Student: The target is ephrin type-A receptor 8, or possibly just one domain of it, with this sequence: GSSGSSGLTVGDWLDSIRMGRYRDHFAAGGYSSLGMVLRMNAQDVRALGITLMGHQKKILGSIQTMRAQLTSTQGSGPSSG

The starting binder is an antibody Fv: VH: QVQLQQSGAELVKPGASVKLSCKASGYTFTDYFMYWVKQRPGQGLEWIGEIEPENGKKNFNEKFKSKATLTVDKSSSTAYMQLSSLTSEDSAVYYCTRGGVFDYWGQGTLVTVSA VL: DIQMTQSPASLSVSVGETVTITCRASENIRYRVAWYQQKQGKSPQLLVYASKLLADGVPSRFSGSGSGTQYSLKINSLQSEDFGSYYCQHLNSIPYTFGGGTKLEIK

Co-folded model of the target and the binder:
């Protein structure tokens, strides 16, 4: 069930971009909420052991999209899941 | 299987340059960073720098920025490191290692700088 | 540059014992720690990344833990093939500095 917020977990977000294989990587890095994920840069993603550059770019691209949605009145909804 | 095969040992004189090679196989060379690491007895391991094979973009440990030149040849899946103006402090084993995290390492190349 | 202070510098232990090696970083490195084993005459091999994730093929007797500036590698039920040198490394920012190493000798 969803929490009192948008309800989207880090795992749900990863599944939505077909990167669910990295759930444990994000957890090990202490990324327990999307708020923490939204602050990541490229080096943060690489340091989790996400070594394939195509996967790094996909994850970073999704983070940038989520940031843009949160700073825009048009993109105030939760991230896709 | 992933393999990084490094060039053979080098015996060189002070002031010379040497170019070390690291041939990758078992994966798509341009999908991963390549790192270089120096190991001297008693001084442990030092990260020298990295190169993105796709575009040739590099980052260095500042200590090595003027010592090491990193290049790649995408057609042969080979990374190179040239060490210039060699001194006895450059005598070490040098490793290439696949980037992201350092998950696969070459066997190392011994460089000995001797007058 | 972030400093990695590794301890102990050497350790002599018997097969079957449990070993803990520690690294202290000079600033918060946010779980971005890798651990390596290097046997005499061989290249280093990755054991642990992201503080606690085991690299492929690494036995479960190895484990990593820690947070902030303090991280540890634990080896349970030491085997004869585990002797060698161990290094920590941070991956928080360049340069990716290594700890000074721990030489693990089997009694």
């Amino acid at each position: 069930g969803s929490s009192g917020s948008s309800g989207l977990t880090v795992g749900d977000w990863l599944d939505s971009i077909r990167m669910g294989r990295y759930r444990d990587h994000f957890a090990a890095g202490g990324y327990s909420s999307l708020g923490m994920v939204l602050r990541m840069n490229a080096q943060d993603v690489r340091a989790l052991g996400i070594t394939l550059m195509g996967h790094q770019k996909k994850i970073l691209g999704s983070i940038q999209t989520m940031r843009a949605q949160l700073t825009s009145t048009q993109g105030s909804g939760p991230s896709s899941g | 299987q992933v393999q990084l095969q490094q060039s053979g040992a080098e015996l060189v004189k002070p002031g010379a340059s040497v170019k070390l090679s690291c041939k990758a196989s078992g994966y798509t060379f341009t999908d991963y960073f390549m790192y270089w690491v120096k190991q001297r007895p008693g001084q442990g391991l030092e990260w020298i720098g990295e190169i993105e094979p796709e575009n040739g973009k590099k980052n260095f440990n500042e200590k090595f920025k003027s010592k090491a030149t990193l290049t790649v040849d995408k057609s042969s899946s080979t990374a190179y490191m040239q060490l210039s103006s060699l001194t006895s402090e450059d005598s070490a084993v040098y490793y290439c290692t696949r980037g992201g995290v350092f998950d696969y390492w070459g066997q190392g190349t011994l460089v000995t700088v001797s007058a | 540059d972030i400093q990695m202070t590794q301890s102990p510098a050497s350790l002599s232990v018997s097969v079957g014992e449990t070993v803990t090696i520690t690294c202290r970083a000079s600033e918060n490195i946010r779980y971005r720690v890798a651990w390596y084993q290097q046997k005499q005459g061989k290249s280093p091999q990755l054991l642990v990344y992201a503080s606690k994730l085991l690299a492929d093929g690494v036995p479960s007797r190895f484990s990593g833990s820690g947070s902030g500036t303090q991280y540890s590698l634990k080896i349970n039920s030491l085997q004869s093939e585990d002797f060698g040198s161990y290094y920590c490394q941070h991956l928080n920012s360049i340069p990716y500095t290594f700890g000074g190493g721990t030489k693990l000798e089997i009694k």

Where does it sit on the target?

Tutor: The site spans helical target residues, including D24, H25, A28, G29, Q43, D44, R46, A47, L48 and M53, and the loop residues G30, Y31, G49, T51 and L52. Numbering runs sequentially along each chain and follows no antibody scheme. Every structure and every effect on binding discussed here is a computed prediction, not a measurement. Each variant is compared with its parent, the best design up to that point.

Student: What does light S93->N do in CDR-L3?

Tutor: Light S93 only grazes target Q43. The variant comes out level with the parent in the prediction, so serine stays. Asparagine finds no lasting contact with the target, which suggests that its amide adds nothing here.

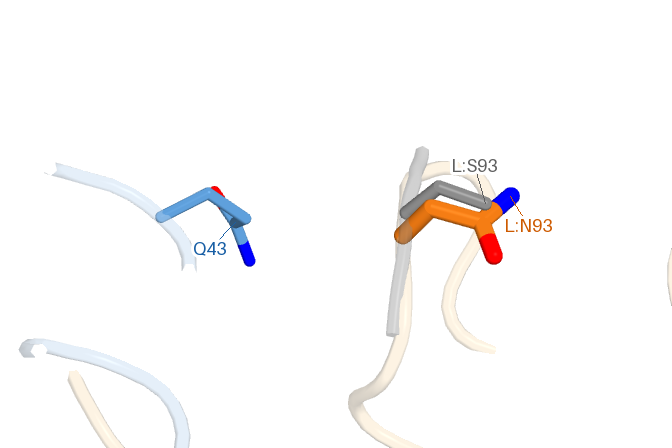
Light S93->N is shown near target Q43, with the old side chain in gray, the new one in orange and the target in blue. Here and below, any dashes link polar atoms that lie close in one sampled model; the text follows the consensus of the predictions, so the two can differ.

Student: And light S93->G, replacing that same serine beside target Q43?

Tutor: This variant is predicted to bind more tightly and becomes the parent. Glycine grazes target Q43 much as serine does, so the contacts do not explain the gain.

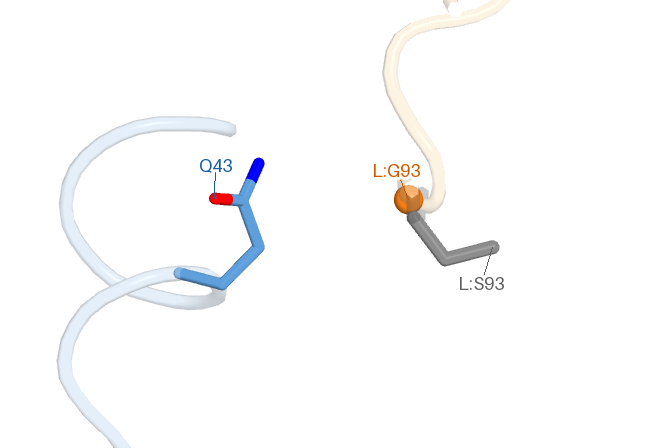
Light S93->G is shown with target Q43.

Student: What about heavy V101->S in CDR-H3?

Tutor: Heavy V101 rests against target G49. The calculation strongly disfavors the substitution, and valine is kept. Serine only brushes target G49 and T51, and light Y49 also loses its packing against target G49. A glycine leaves its backbone exposed, and the branched, nonpolar valine probably covers that surface better than a small hydroxyl side chain can.

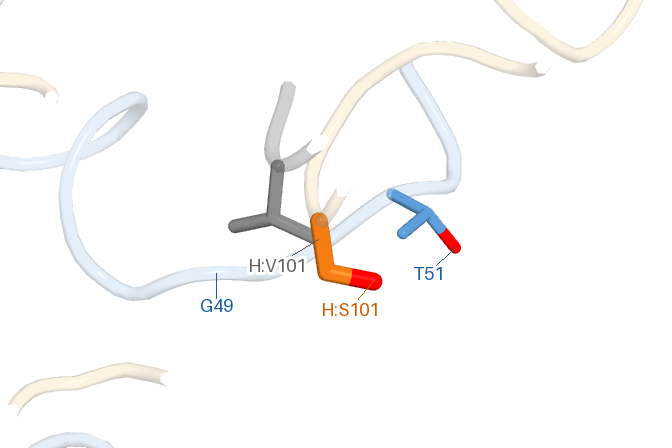
Heavy V101->S is shown with target G49 and T51.

Student: How does light L53->A fare in CDR-L2?

Tutor: Light L53 lies across target D24, H25 and A28. With alanine, the design comes out far behind in the prediction. Only a faint contact with target A28 remains, and light Y49 loses its hydrogen bond to target H25. New packing appears elsewhere, with light R32, Y49 and L91 meeting target Y31, L48 and A47 respectively, but it apparently cannot replace leucine's coverage of the helix.

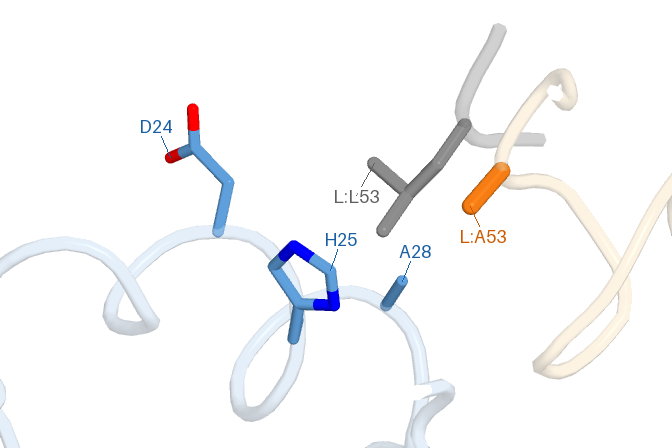
Light L53->A is shown with target D24, H25 and A28.

Student: Light Y49 is a framework residue. What happens with Y49->S?

Tutor: The tyrosine hydrogen-bonds to target H25 and presses against both H25 and G49. The variant is predicted to bind more weakly and is set aside. Serine makes no stable target contact, and light R32 loses its packing against target D44. Although serine also has a hydroxyl, it likely lacks the reach and surface that the ring supplies.

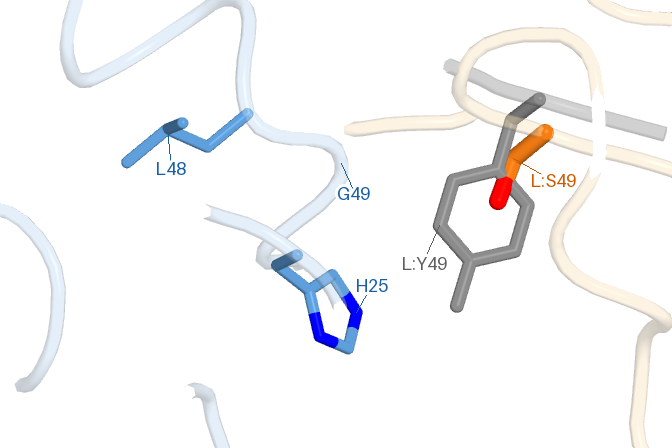
Light Y49->S is shown with target H25, L48 and G49.

Student: What does the calculation make of light L53->P?

Tutor: This again replaces the leucine lying on target D24, H25 and A28, and it is heavily disfavored. No reliable pose emerges, so there are no new contacts to describe. Proline may strain the backbone, but since alanine also does badly, losing leucine's nonpolar reach is the simpler inference.

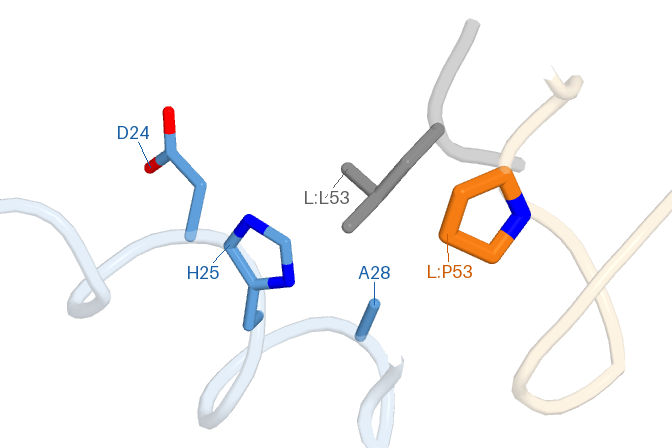
Light L53->P is shown with target D24, H25 and A28.

Student: And heavy Y32->F in CDR-H1?

Tutor: Heavy Y32 sits against target T51 and L52. Predicted binding is essentially unchanged, and the parent stands. Phenylalanine touches the same residues, so the ring seems to do the work, with little help from the hydroxyl.

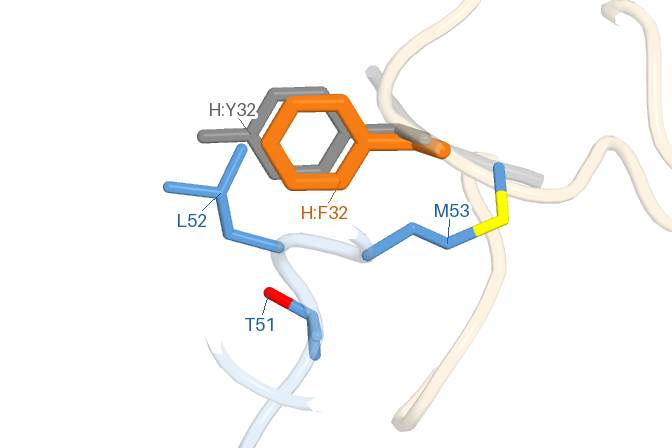
Heavy Y32->F is shown with target T51, L52 and M53.

Student: What follows from light R32->K in CDR-L1?

Tutor: Light R32 forms a salt bridge with target D44, packs against target D44 and A47, and hydrogen-bonds to target Y31. Lysine comes out ahead in the prediction and is carried forward alongside light G93. It keeps the salt bridge and packing but gives up the hydrogen bond. Light Y49 and A50 now settle against target L48, while light L53 loses contact with target D44. Perhaps the slimmer cation pairs with the aspartate while letting its neighbors fit more closely.

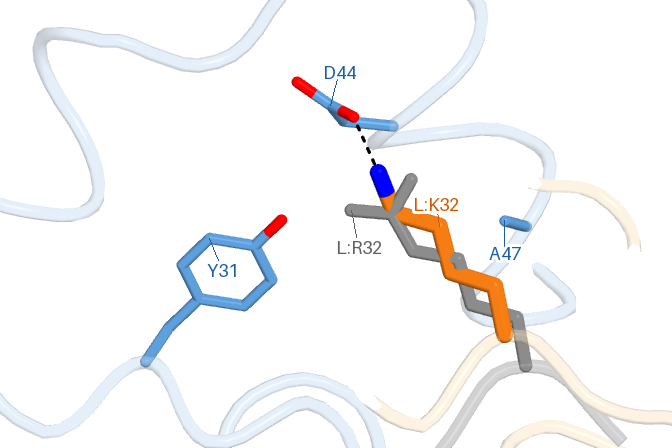
Light R32->K is shown with target Y31, D44 and A47.

Student: What about heavy D103->E in CDR-H3?

Tutor: Heavy D103 scarcely reaches target T51. The calculation favors glutamate, making this variant the parent. Heavy E103 hydrogen-bonds to target T51 and packs against it, and light Y96 gains a hydrogen bond to target R46. The charge is the same, so the extra methylene probably helps by bringing the carboxylate within range of the threonine.

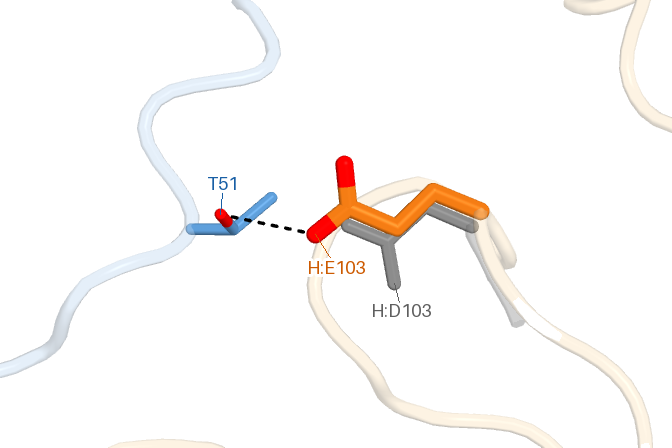
Heavy D103->E is shown with target T51.

Student: How does light R30->S compare in CDR-L1?

Tutor: Light R30, paired with target D44 in the starting design, hydrogen-bonds to the backbone of target G29 and G30 in this parent. The prediction is about even, so arginine stays. Serine merely skims target G29, which suggests that those backbone bonds bring little net benefit.

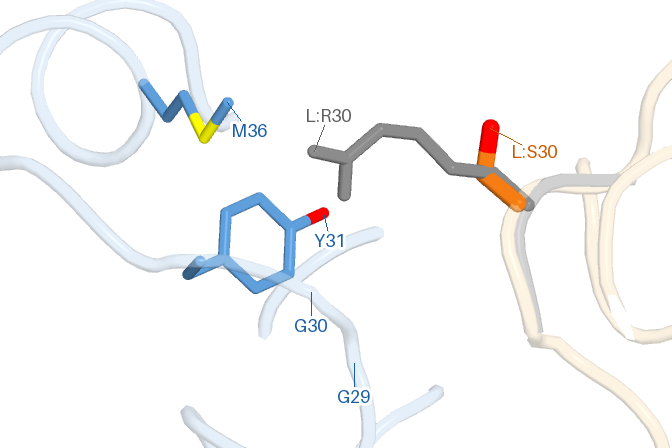
Light R30->S is shown with target G29, G30, Y31 and M36.

Student: And heavy G100->D in CDR-H3?

Tutor: Heavy G100 lightly touches target R46 and T51. The variant is predicted to bind much more weakly and is dropped. It yields no trustworthy pose. One might expect aspartate to pair with target R46, but there may be no room for a side chain, or the loop may need a backbone shape that only glycine adopts easily.

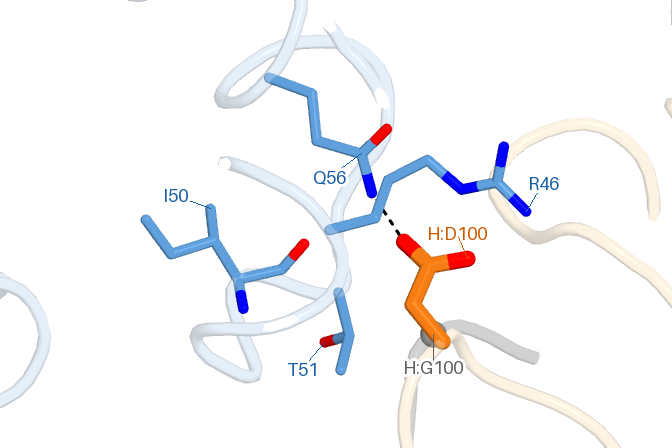
Heavy G100->D is shown with target R46, I50, T51 and Q56.

Student: What happens with light G93->L?

Tutor: Light G93 has only a glancing contact with target Q43. The calculation has no real preference, and glycine remains. Leucine makes no persistent contact itself, though light L91 gains a backbone hydrogen bond to target Q43 and light Y96 packs against that glutamine. Since a bulky residue matches glycine here, small size or flexibility alone is a poor explanation for glycine's earlier advantage over serine.

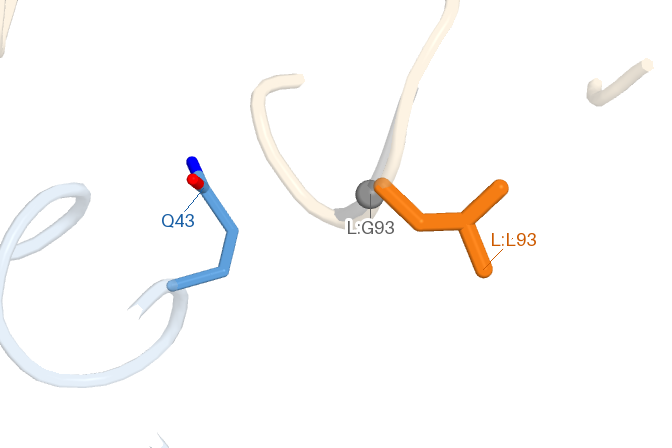
Light G93->L is shown with target Q43.

Student: What does light R30->Y do?

Tutor: It puts a ring in place of the arginine bonded to the backbone of target G29 and G30. The variant is predicted to bind about as tightly as the parent, which is retained. Tyrosine just brushes target G29, while heavy V101 picks up packing against target A47. The ring apparently finds little surface to cover.

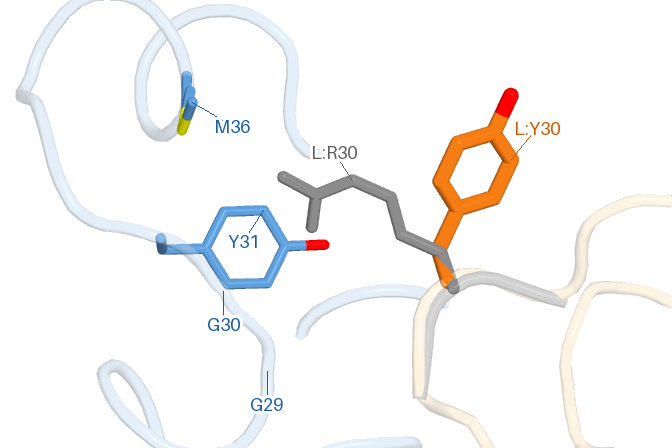
Light R30->Y is shown with target G29, G30, Y31 and M36.

Student: How about light A50->L in CDR-L2?

Tutor: Light A50 rests against target L48. Leucine falls far behind in the prediction, so alanine stays. The larger side chain touches target H25, A28 and G29 as well as L48, but light Y49 loses both its hydrogen bond to target H25 and its packing against target L48. Leucine likely crowds a space that is already well filled, gaining contacts at its neighbor's expense.

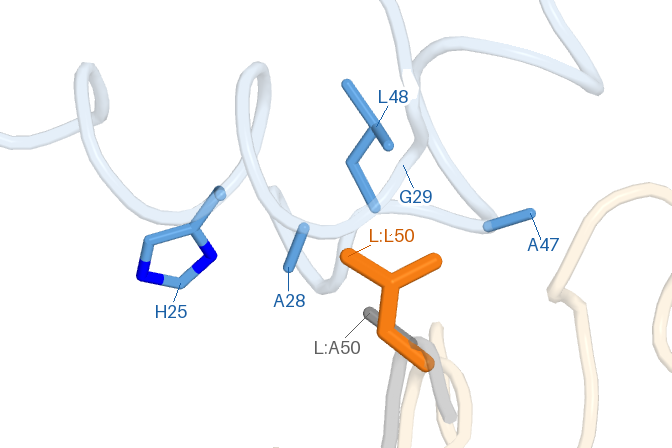
Light A50->L is shown with target H25, A28, G29, A47 and L48.

Student: And light R30->N?

Tutor: Here an amide replaces the arginine that reaches the backbone of target G29 and G30. It is neither favored nor disfavored by the calculation, and the parent is unchanged. Asparagine has only marginal contact with target G29. With serine, tyrosine and asparagine all matching arginine, this position seems to contribute little.

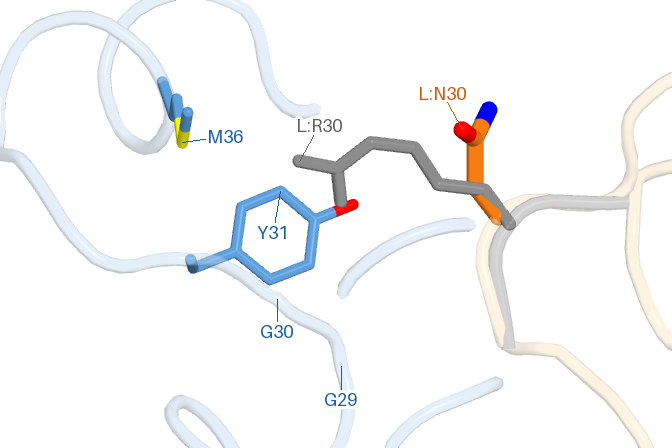
Light R30->N is shown with target G29, G30, Y31 and M36.

Student: What comes of heavy G100->W?

Tutor: Tryptophan replaces the glycine that grazes target R46 and T51. The variant is strongly disfavored by the calculation, and glycine is kept. Its placement is too uncertain for contacts to be read. An acid and a large aromatic both do badly here, which points to limited space or backbone geometry more than to charge.

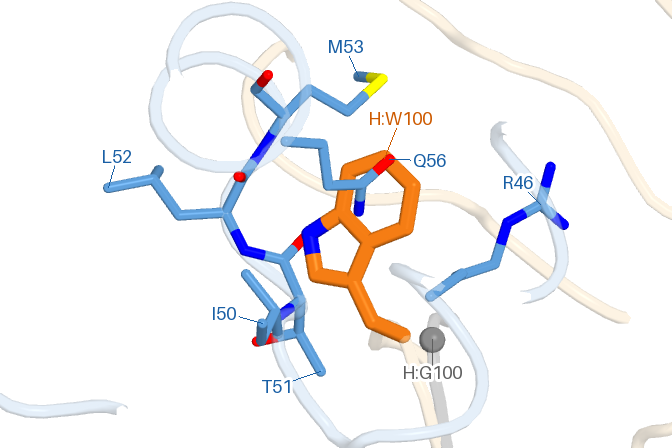
Heavy G100->W is laid onto the parent's pose, with target R46, I50, T51, L52, M53 and Q56.

Student: Which design is best overall?

Tutor: The one combining light S93->G, light R32->K and heavy D103->E. It is predicted to bind far more tightly than the starting design, and its interface is modelled with confidence. Its sequence is: VH: QVQLQQSGAELVKPGASVKLSCKASGYTFTDYFMYWVKQRPGQGLEWIGEIEPENGKKNFNEKFKSKATLTVDKSSSTAYMQLSSLTSEDSAVYYCTRGGVFEYWGQGTLVTVSA VL: DIQMTQSPASLSVSVGETVTITCRASENIRYKVAWYQQKQGKSPQLLVYASKLLADGVPSRFSGSGSGTQYSLKINSLQSEDFGSYYCQHLNGIPYTFGGGTKLEIK

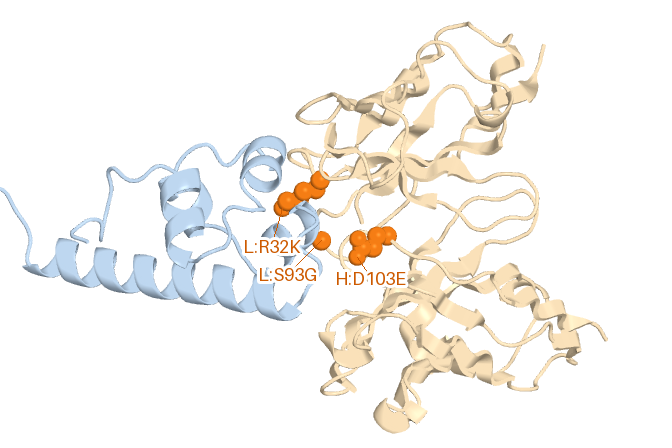
The whole final complex is shown with the target in pale blue, the binder in pale orange and the side chains that differ from the start as orange spheres.

Student: So what does this target want from a binder?

Tutor: Around target H25, A28, L48 and G49, the predictions favor closely fitted packing: leucine at light 53, tyrosine at light 49, a small alanine at light 50 and valine at heavy 101. Among polar partners, they favor lysine at light 32 for target D44 and glutamate at heavy 103 to reach target T51. Either tyrosine or phenylalanine at heavy 32 covers target T51 and L52.

In the model, target R46 is held by a salt bridge to heavy E50, hydrogen bonds with heavy Y35 and light Y96, and the ring of heavy F33. Target M53 meets heavy F33, heavy E52 and the backbone of heavy D31. No variant alters these binder residues, so their importance is inferred from structure alone.

Light 30 tolerates varied side chains, and light 93 does about as well with leucine as with glycine. The predictions argue against shrinking heavy V101, light Y49 or light L53, putting proline at light 53, adding bulk at light A50, or replacing heavy G100.